# Designing a minibinder for a Thalassospira cytochrome c domain

The target is a cytochrome c domain-containing protein from Thalassospira.

Target sequence: MPEMNAERGKNLFAERGCVICHSVNNVGSDVATSLDASNMNVAREPFEFFARMWRGAHQMLALQQADLGYQIDFSGQDIADIFAFVQNSETQEDFTEEDLPDHIKEIIDNGPSISGK

Starting binder: SPHRVYEIEVLSVSRNDDGNLVAVVKVDGVRVRITVKDNGDGTHDARLENLDPDAPETFTLRSAIAAGGYVVAKLEDNEGDRLTLLIEIPRHLR

Backbone model:
Amino acid sequence: MPEMNAERGKNLFAERGCVICHSVNNVGSDVATSLDASNMNVAREPFEFFARMWRGAHQMLALQQADLGYQIDFSGQDIADIFAFVQNSETQEDFTEEDLPDHIKEIIDNGPSISGK
Amino acid sequence: SPHRVYEIEVLSVSRNDDGNLVAVVKVDGVRVRITVKDNGDGTHDARLENLDPDAPETFTLRSAIAAGGYVVAKLEDNEGDRLTLLIEIPRHLR
């Protein structure tokens, strides 16, 4: 099992755009399920967490293309750290809108640009 | 953040004579038609038509694309609440 870093996972959750579809601590969106540590529907075992991501990958990739314009390139370590963040209520309590890069916040608030060019 | 839960039913997905994808979807019982043109350069043009103009809810289209076997459409209702439609494109239309 790789070492898991919840603080790094928090930063990835914001910077890579997970918040465009998911929420934690009322930060992010309701396009997809919330990933609060208190949410009983969130997987508590890392292999099940991966399995759920894999089963939902078609939908997640379509949404990434629509909202970001590209597929997010996650490493195994990135996903391990994100899982650690999703499990850690204490780290989640520190998660606020101030953690979001401006361009991510703009997508959440205004959606992706519709401009043709 | 909207707490609104929308009931969604995809009624049809087809291609029109111009080759554009056309999806007819019921959103809380109100029919909308979404037309998506793939411009071939990574961009899309899209529009929405409210098919039940006398319904209490109406929708506008903020964006739509075709990607990964889905039409991904971002809508806004007349109260300013937003929703995302993830509409599966049948394999024979891809």

All structures and binding effects described here are inferred by computation, and none has been observed experimentally.

## The binder's strands and adjoining loop

What happens if the binder changes alanine 67 to isoleucine, arginine 82 to glutamine and leucine 86 to isoleucine? Ala67 touches target Gln65, Arg82 hydrogen-bonds to the backbone of target Asp109, and Leu86 rests against target Gln59.

Prediction: The variant scores far below the starting design, which remains the incumbent, or best so far. No reliable complex emerges. Isoleucine branches near the backbone and may fit poorly at either site.

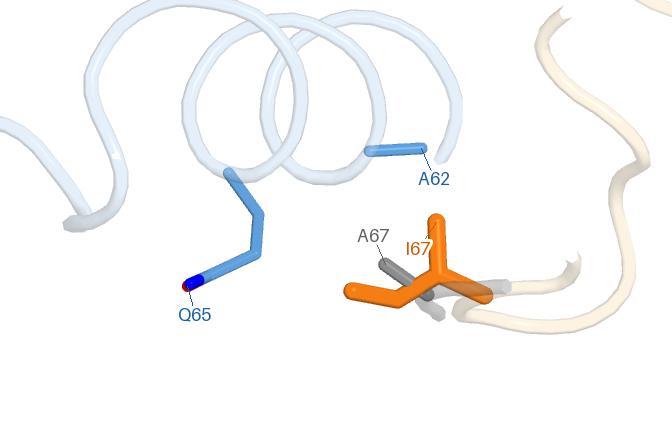
Alanine 67 to isoleucine near target Ala62 and Gln65, with old side chains gray, new ones orange and target residues blue. Here and below, any dashes link polar atoms that lie close in one sampled model; the text counts only contacts that most of the models share.

What about alanine 67 to threonine, glycine 68 to serine and lysine 74 to valine? Binder Ala67 meets target Gln65, Gly68 has no lasting contact, and Lys74 forms a salt bridge with target Asp67.

Prediction: The set is very damaging, leaving the binder's placement uncertain. Valine cannot keep the charge pairing, which is one plausible cause.

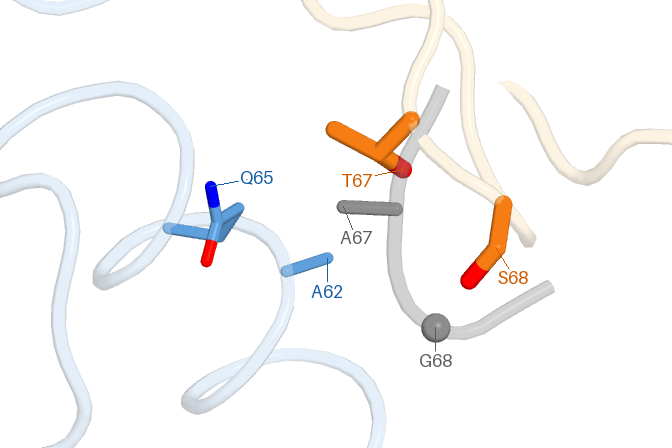
Alanine 67 to threonine and glycine 68 to serine, near target Ala62 and Gln65.

How does the binder fare with valine 5 to proline, glycine 68 to tyrosine and arginine 82 to leucine? Of these, only Arg82 has a steady contact, with the backbone of target Asp109.

Prediction: This variant scores above the incumbent and replaces it. Binder Tyr68 lies against target His58, Leu61 and Ala62, Leu82 meets target Asn110, and Lys74 now also touches target Pro112. Pro5 makes no steady contact. Covering more of the target's helix may help, though no replacement is tested alone.

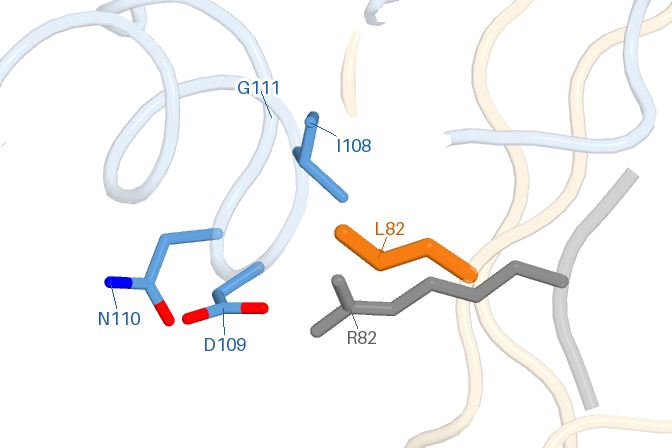
Arginine 82 to leucine beside target residues Ile108 to Gly111.

## The helix face around target His58 and Ala62

What follows from tyrosine 68 to phenylalanine with tyrosine 70 to alanine? Binder Tyr68 covers target His58, Leu61 and Ala62. Tyr70 touches target His58, Gln59 and Ala62, and hydrogen-bonds to that glutamine.

Prediction: The pair scores far below the incumbent, without a dependable binding mode. Alanine probably leaves a gap and cannot offer a side-chain hydrogen bond.

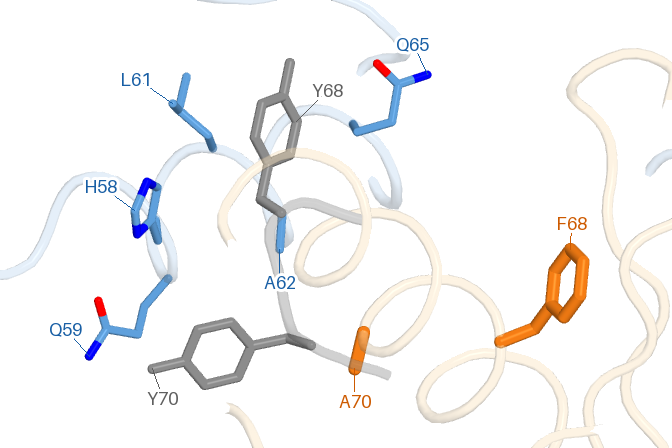
Tyrosine 68 to phenylalanine and tyrosine 70 to alanine, overlaid on the earlier pose near target His58, Gln59 and Ala62.

Suppose the replacements are isoleucine 65 to leucine and tyrosine 70 to methionine? Binder Ile65 sits against target Gln65 and Ala66, while Tyr70 has its hydrogen bond to target Gln59.

Prediction: These are strongly damaging, and no convincing complex forms. Both new side chains are hydrophobic, but altered shape or the missing hydroxyl could matter.

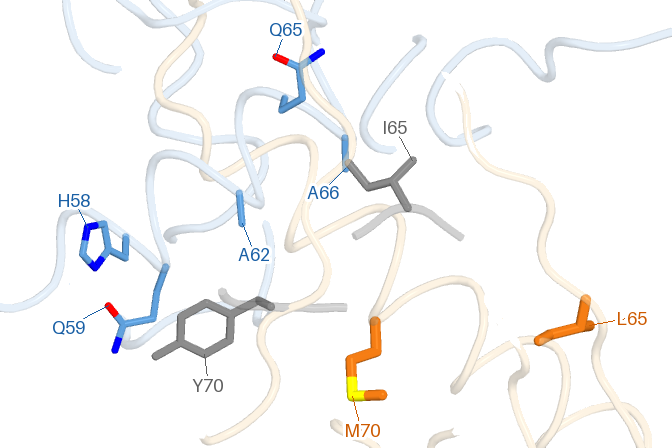
Isoleucine 65 to leucine and tyrosine 70 to methionine, overlaid on the earlier pose near target Gln59, Gln65 and Ala66.

What comes of arginine 62 to phenylalanine, threonine 84 to leucine and leucine 86 to serine? Binder Arg62 hydrogen-bonds to the backbone of target Asn110 and touches target Ile114. Thr84 meets target Val31, and Leu86 meets target Gln59 and Leu63.

Prediction: The variant falls far below the incumbent, with its position unresolved. Serine's loss of nonpolar surface beside target Leu63 is one possible explanation.

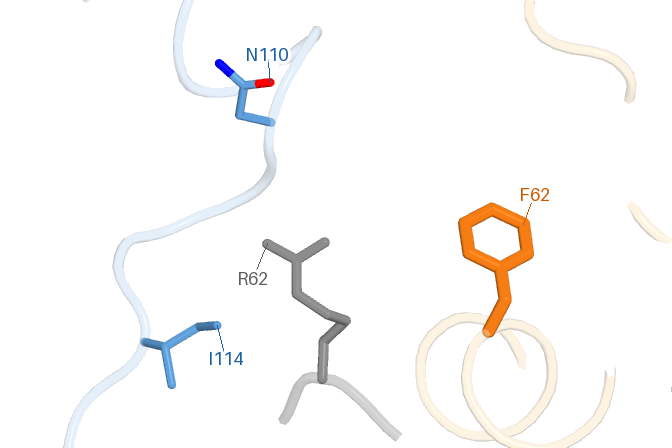
Arginine 62 to phenylalanine, overlaid on the earlier pose near target Asn110 and Ile114.

And tyrosine 68 to phenylalanine, tyrosine 70 to tryptophan and leucine 82 to phenylalanine? The binder's two tyrosines share target His58 and Ala62, and Leu82 touches target Asn110.

Prediction: The combination is severely damaging and yields no trustworthy arrangement. Larger rings at 70 and 82 may crowd the interface.

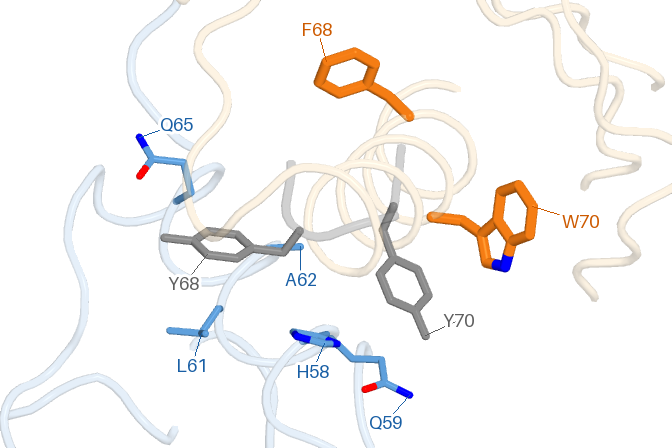
Tyrosine 68 to phenylalanine and tyrosine 70 to tryptophan, overlaid on the earlier pose near target His58, Leu61 and Ala62.

What is the effect of tyrosine 68 to serine with leucine 82 to arginine? Binder Tyr68 contacts target His58, Leu61 and Ala62, and Leu82 contacts target Asn110.

Prediction: The pair is tolerated, scoring about level with the incumbent, which stays. Ser68 reaches the same target residues and Arg82 regains the backbone bond to target Asp109, while Lys74 loses target Pro112. A ring at 68 seems dispensable, at least alongside Arg82.

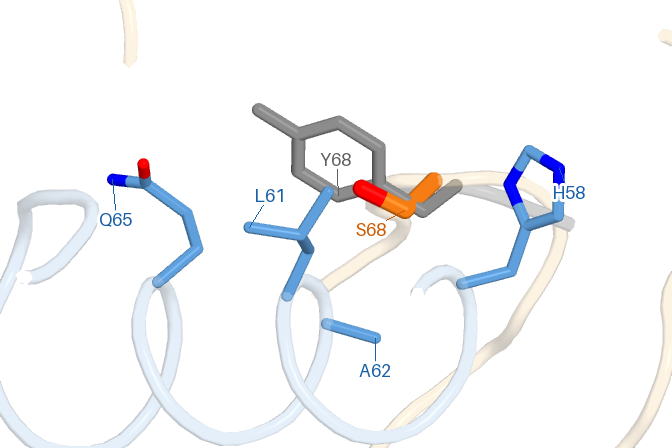
Tyrosine 68 to serine beside target His58, Leu61 and Ala62.

How do alanine 67 to glutamine, tyrosine 70 to phenylalanine and leucine 82 to methionine compare? Binder Ala67 grazes target Ala62 and Gln65, Tyr70 hydrogen-bonds to target Gln59, and Leu82 meets target Asn110.

Prediction: They score below the incumbent. Binder Gln67 settles against target Gln65, Tyr68 trades target His58 for Gln65, and Met82 makes only glancing contact. Phe70 keeps tyrosine's neighbours but loses its hydrogen bond, suggesting that a polar group matters there.

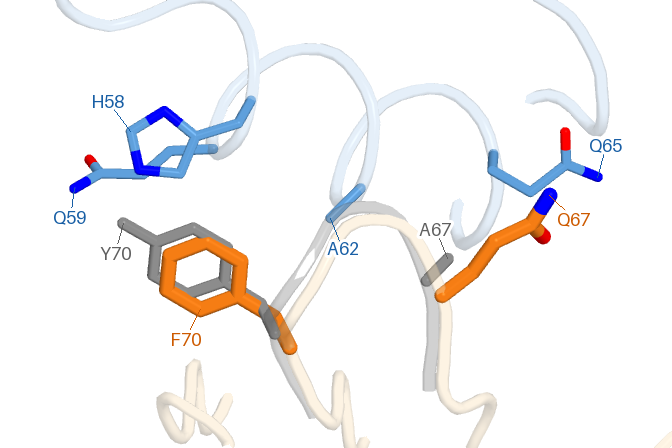
Tyrosine 70 to phenylalanine and alanine 67 to glutamine, near target His58, Gln59 and Gln65.

What if the binder takes alanine 67 to lysine, valine 72 to isoleucine and lysine 74 to glycine? Ala67 skims the target's helix, Val72 rests on target Ala62 and Ala66, and Lys74 engages target Asp67 and Pro112.

Prediction: Far below the incumbent is where this variant scores, with no credible docking. Glycine removes the salt bridge and may loosen the strand, while isoleucine could crowd the target's alanines.

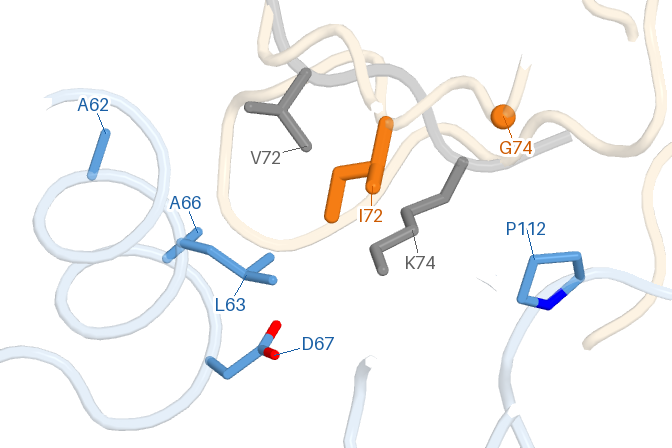
Valine 72 to isoleucine and lysine 74 to glycine, near target Ala62, Ala66 and Asp67.

Where do tyrosine 70 to asparagine and leucine 83 to valine lead? Binder Tyr70 touches target His58, Gln59 and Ala62, hydrogen-bonding to the glutamine. Leu83 has no stable target contact.

Prediction: The pair is advantageous and becomes the incumbent. Asn70 hydrogen-bonds to the backbone of target His58 and still touches target Ala62, although Leu82 loses its hold on target Asn110. A short amide may suit this spot, but Val83, still without steady contact, could contribute through the binder's fold.

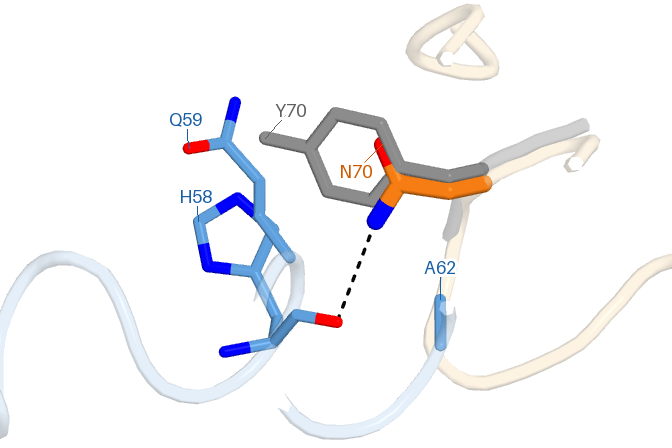
Tyrosine 70 to asparagine beside target His58, Gln59 and Ala62.

## The target's loops and the flanks of its helix

What results from histidine 44 to glutamine, arginine 62 to leucine and threonine 84 to proline? Binder His44 has no regular partner, Arg62 bonds to the backbone of target Asn110, and Thr84 touches target Val31.

Prediction: The variant scores far below the incumbent and finds no clear placement. Proline lacks a backbone NH and may disrupt the strand.

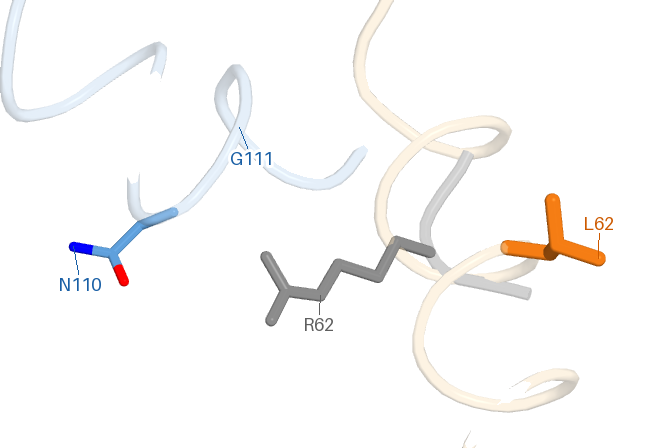
Arginine 62 to leucine, overlaid on the earlier pose near target Asn110 and Gly111.

What about proline 2 to isoleucine, tyrosine 68 to phenylalanine and leucine 82 to glutamate? Binder Pro2 brushes target Gly28 and Ser29, Tyr68 covers target His58, Leu61 and Ala62, and Leu82 lightly touches the target around Asn110.

Prediction: These prove very damaging. The modelled binder shifts: Phe68 retains only target Leu61, Asn70 loses its bond to target His58, and Ile2 and Glu82 have no steady contacts. Glutamate may be unwelcome near the acidic target Asp109.

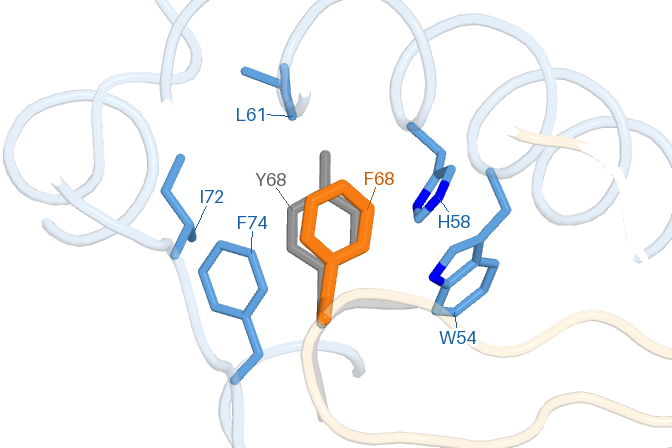
Tyrosine 68 to phenylalanine, with the old binder overlaid on the new pose near target Trp54, His58 and Leu61.

How does lysine 74 to methionine fare alongside glutamate 88 to aspartate? Binder Lys74 pairs with target Asp67 and touches target Pro112, while Glu88 just reaches target His58.

Prediction: The variant lands far below the incumbent, without a reliable complex. Methionine approximates lysine's length but lacks its charge, again pointing to the salt bridge without isolating it.

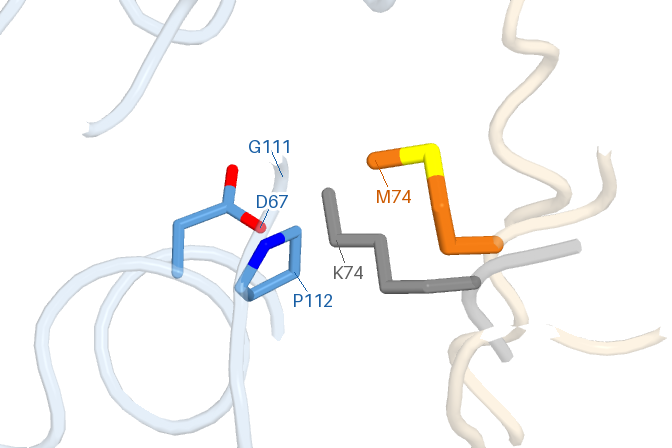
Lysine 74 to methionine near target Asp67, Gly111 and Pro112.

What happens with leucine 86 to alanine and glutamate 88 to arginine? Binder Leu86 lies against target Gln59 and Leu63, and Glu88 grazes target His58.

Prediction: The pair is heavily damaging, and the docking becomes doubtful. Alanine probably leaves nonpolar surface uncovered, though the charge reversal may also count.

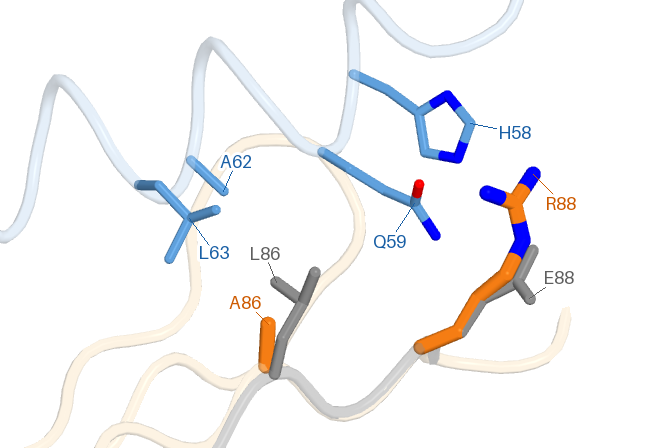
Leucine 86 to alanine and glutamate 88 to arginine, overlaid on the earlier pose near target His58, Gln59 and Leu63.

Suppose the binder has valine 72 to serine and threonine 84 to valine? Val72 nestles among target Ala62, Leu63 and Ala66, and Thr84 meets target Val31.

Prediction: It scores far below the incumbent, with no settled binding mode. Serine likely suits this hydrophobic patch poorly, and losing threonine's hydroxyl may add a cost.

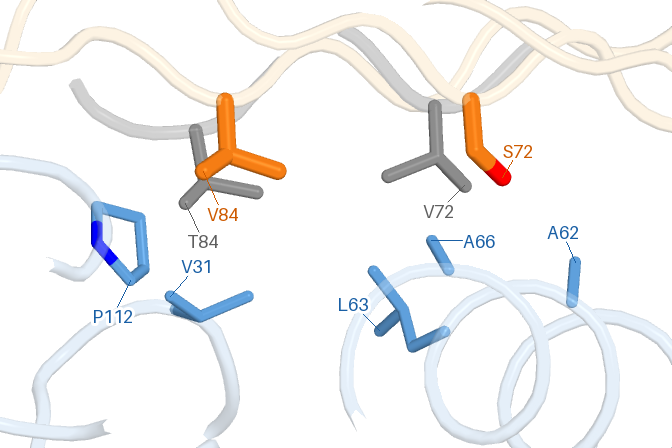
Valine 72 to serine and threonine 84 to valine, near target Val31, Ala62, Leu63 and Ala66.

What do arginine 62 to methionine and tyrosine 68 to methionine do? Binder Arg62 bonds to the backbone of target Asn110, and Tyr68 rests on target His58, Leu61 and Ala62.

Prediction: Together they are severely damaging and give no dependable structure for the complex. The contacts do not reveal which is responsible.

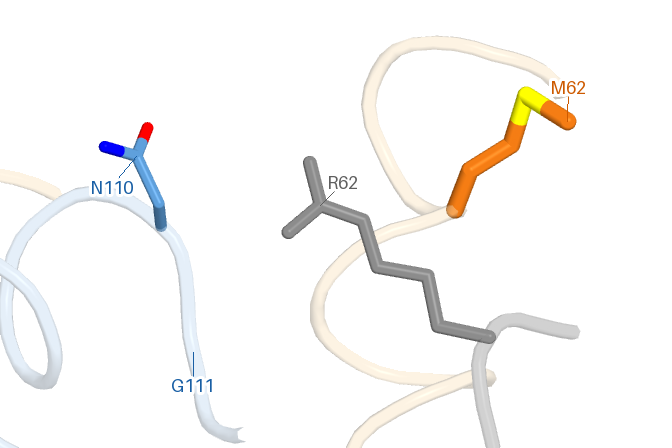
Arginine 62 to methionine, overlaid on the earlier pose near target Asn110 and Gly111.

And aspartate 45 to threonine, arginine 62 to isoleucine and tyrosine 68 to tryptophan? Binder Asp45 skims target Lys117, Arg62 bonds to target Asn110, and Tyr68 covers target His58, Leu61 and Ala62.

Prediction: The set is tolerated, roughly matching the incumbent without displacing it. Trp68 keeps tyrosine's partners, Ile62 only brushes target Asn110, and Thr45 has no steady contact. Binder His3 gains a hydrogen bond and packing with target Asp30, perhaps offsetting the lost arginine bond.

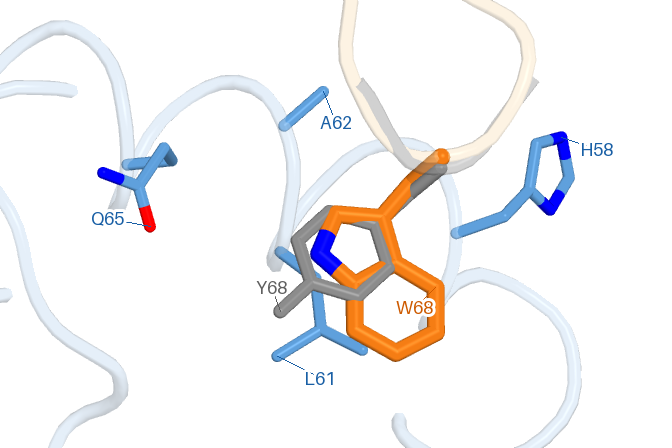
Tyrosine 68 to tryptophan beside target His58, Leu61 and Ala62.

How do serine 1 to histidine and proline 2 to glutamine compare? Binder Ser1 has no lasting contact, and Pro2 lightly touches target Gly28 and Ser29.

Prediction: The variant scores below the incumbent. Neither new residue holds a target contact, while binder Leu82 regains target Asn110. These contacts do not explain the decline.

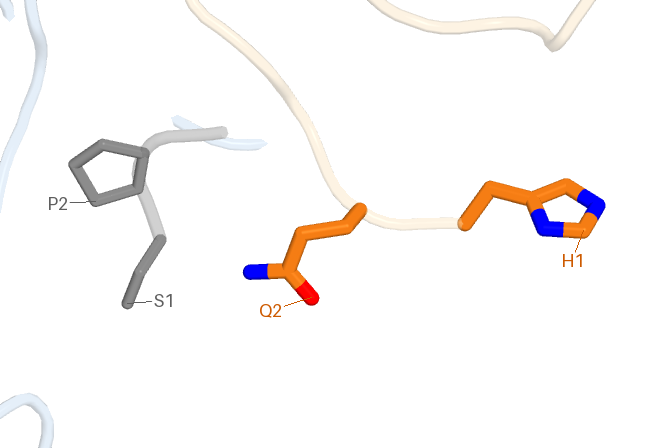
Proline 2 to glutamine and serine 1 to histidine, with the old binder overlaid on the new pose.

## The whole interface

The best design carries valine 5 to proline, glycine 68 to tyrosine, tyrosine 70 to asparagine, arginine 82 to leucine and leucine 83 to valine. It scores far above the start, with a confidently predicted interface.

Final binder: SPHRPYEIEVLSVSRNDDGNLVAVVKVDGVRVRITVKDNGDGTHDARLENLDPDAPETFTLRSAIAAYGNVVAKLEDNEGDLVTLLIEIPRHLR

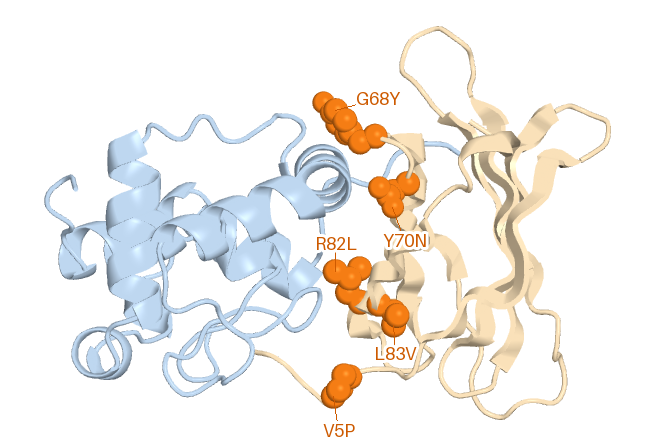
The final complex, with the target pale blue, the binder pale orange and side chains differing from the start as orange spheres.

The predictions favor binder strands laid against the target's helix from His58 to Asp67. Nonpolar Ile65, Val72 and Leu86 on the binder cover target Gln65, Ala66, Ala62, Leu63 and Gln59. Binder Lys74 supplies a positive charge for target Asp67, and Thr84 meets target Val31. Position 70 does best with a hydrogen-bonding side chain, especially asparagine.

Other binder positions allow more latitude. In suitable combinations, 68 accepts tyrosine, serine or tryptophan, 82 accepts leucine or arginine, and Arg62, which bonds to target Asn110, can give way to isoleucine.

Because replacements come in groups, the cautions are tentative. The predictions argue against removing the charge at 74, shrinking 72 or 86, enlarging Ala67, and placing phenylalanine at 68, glutamate at 82 or proline at 84.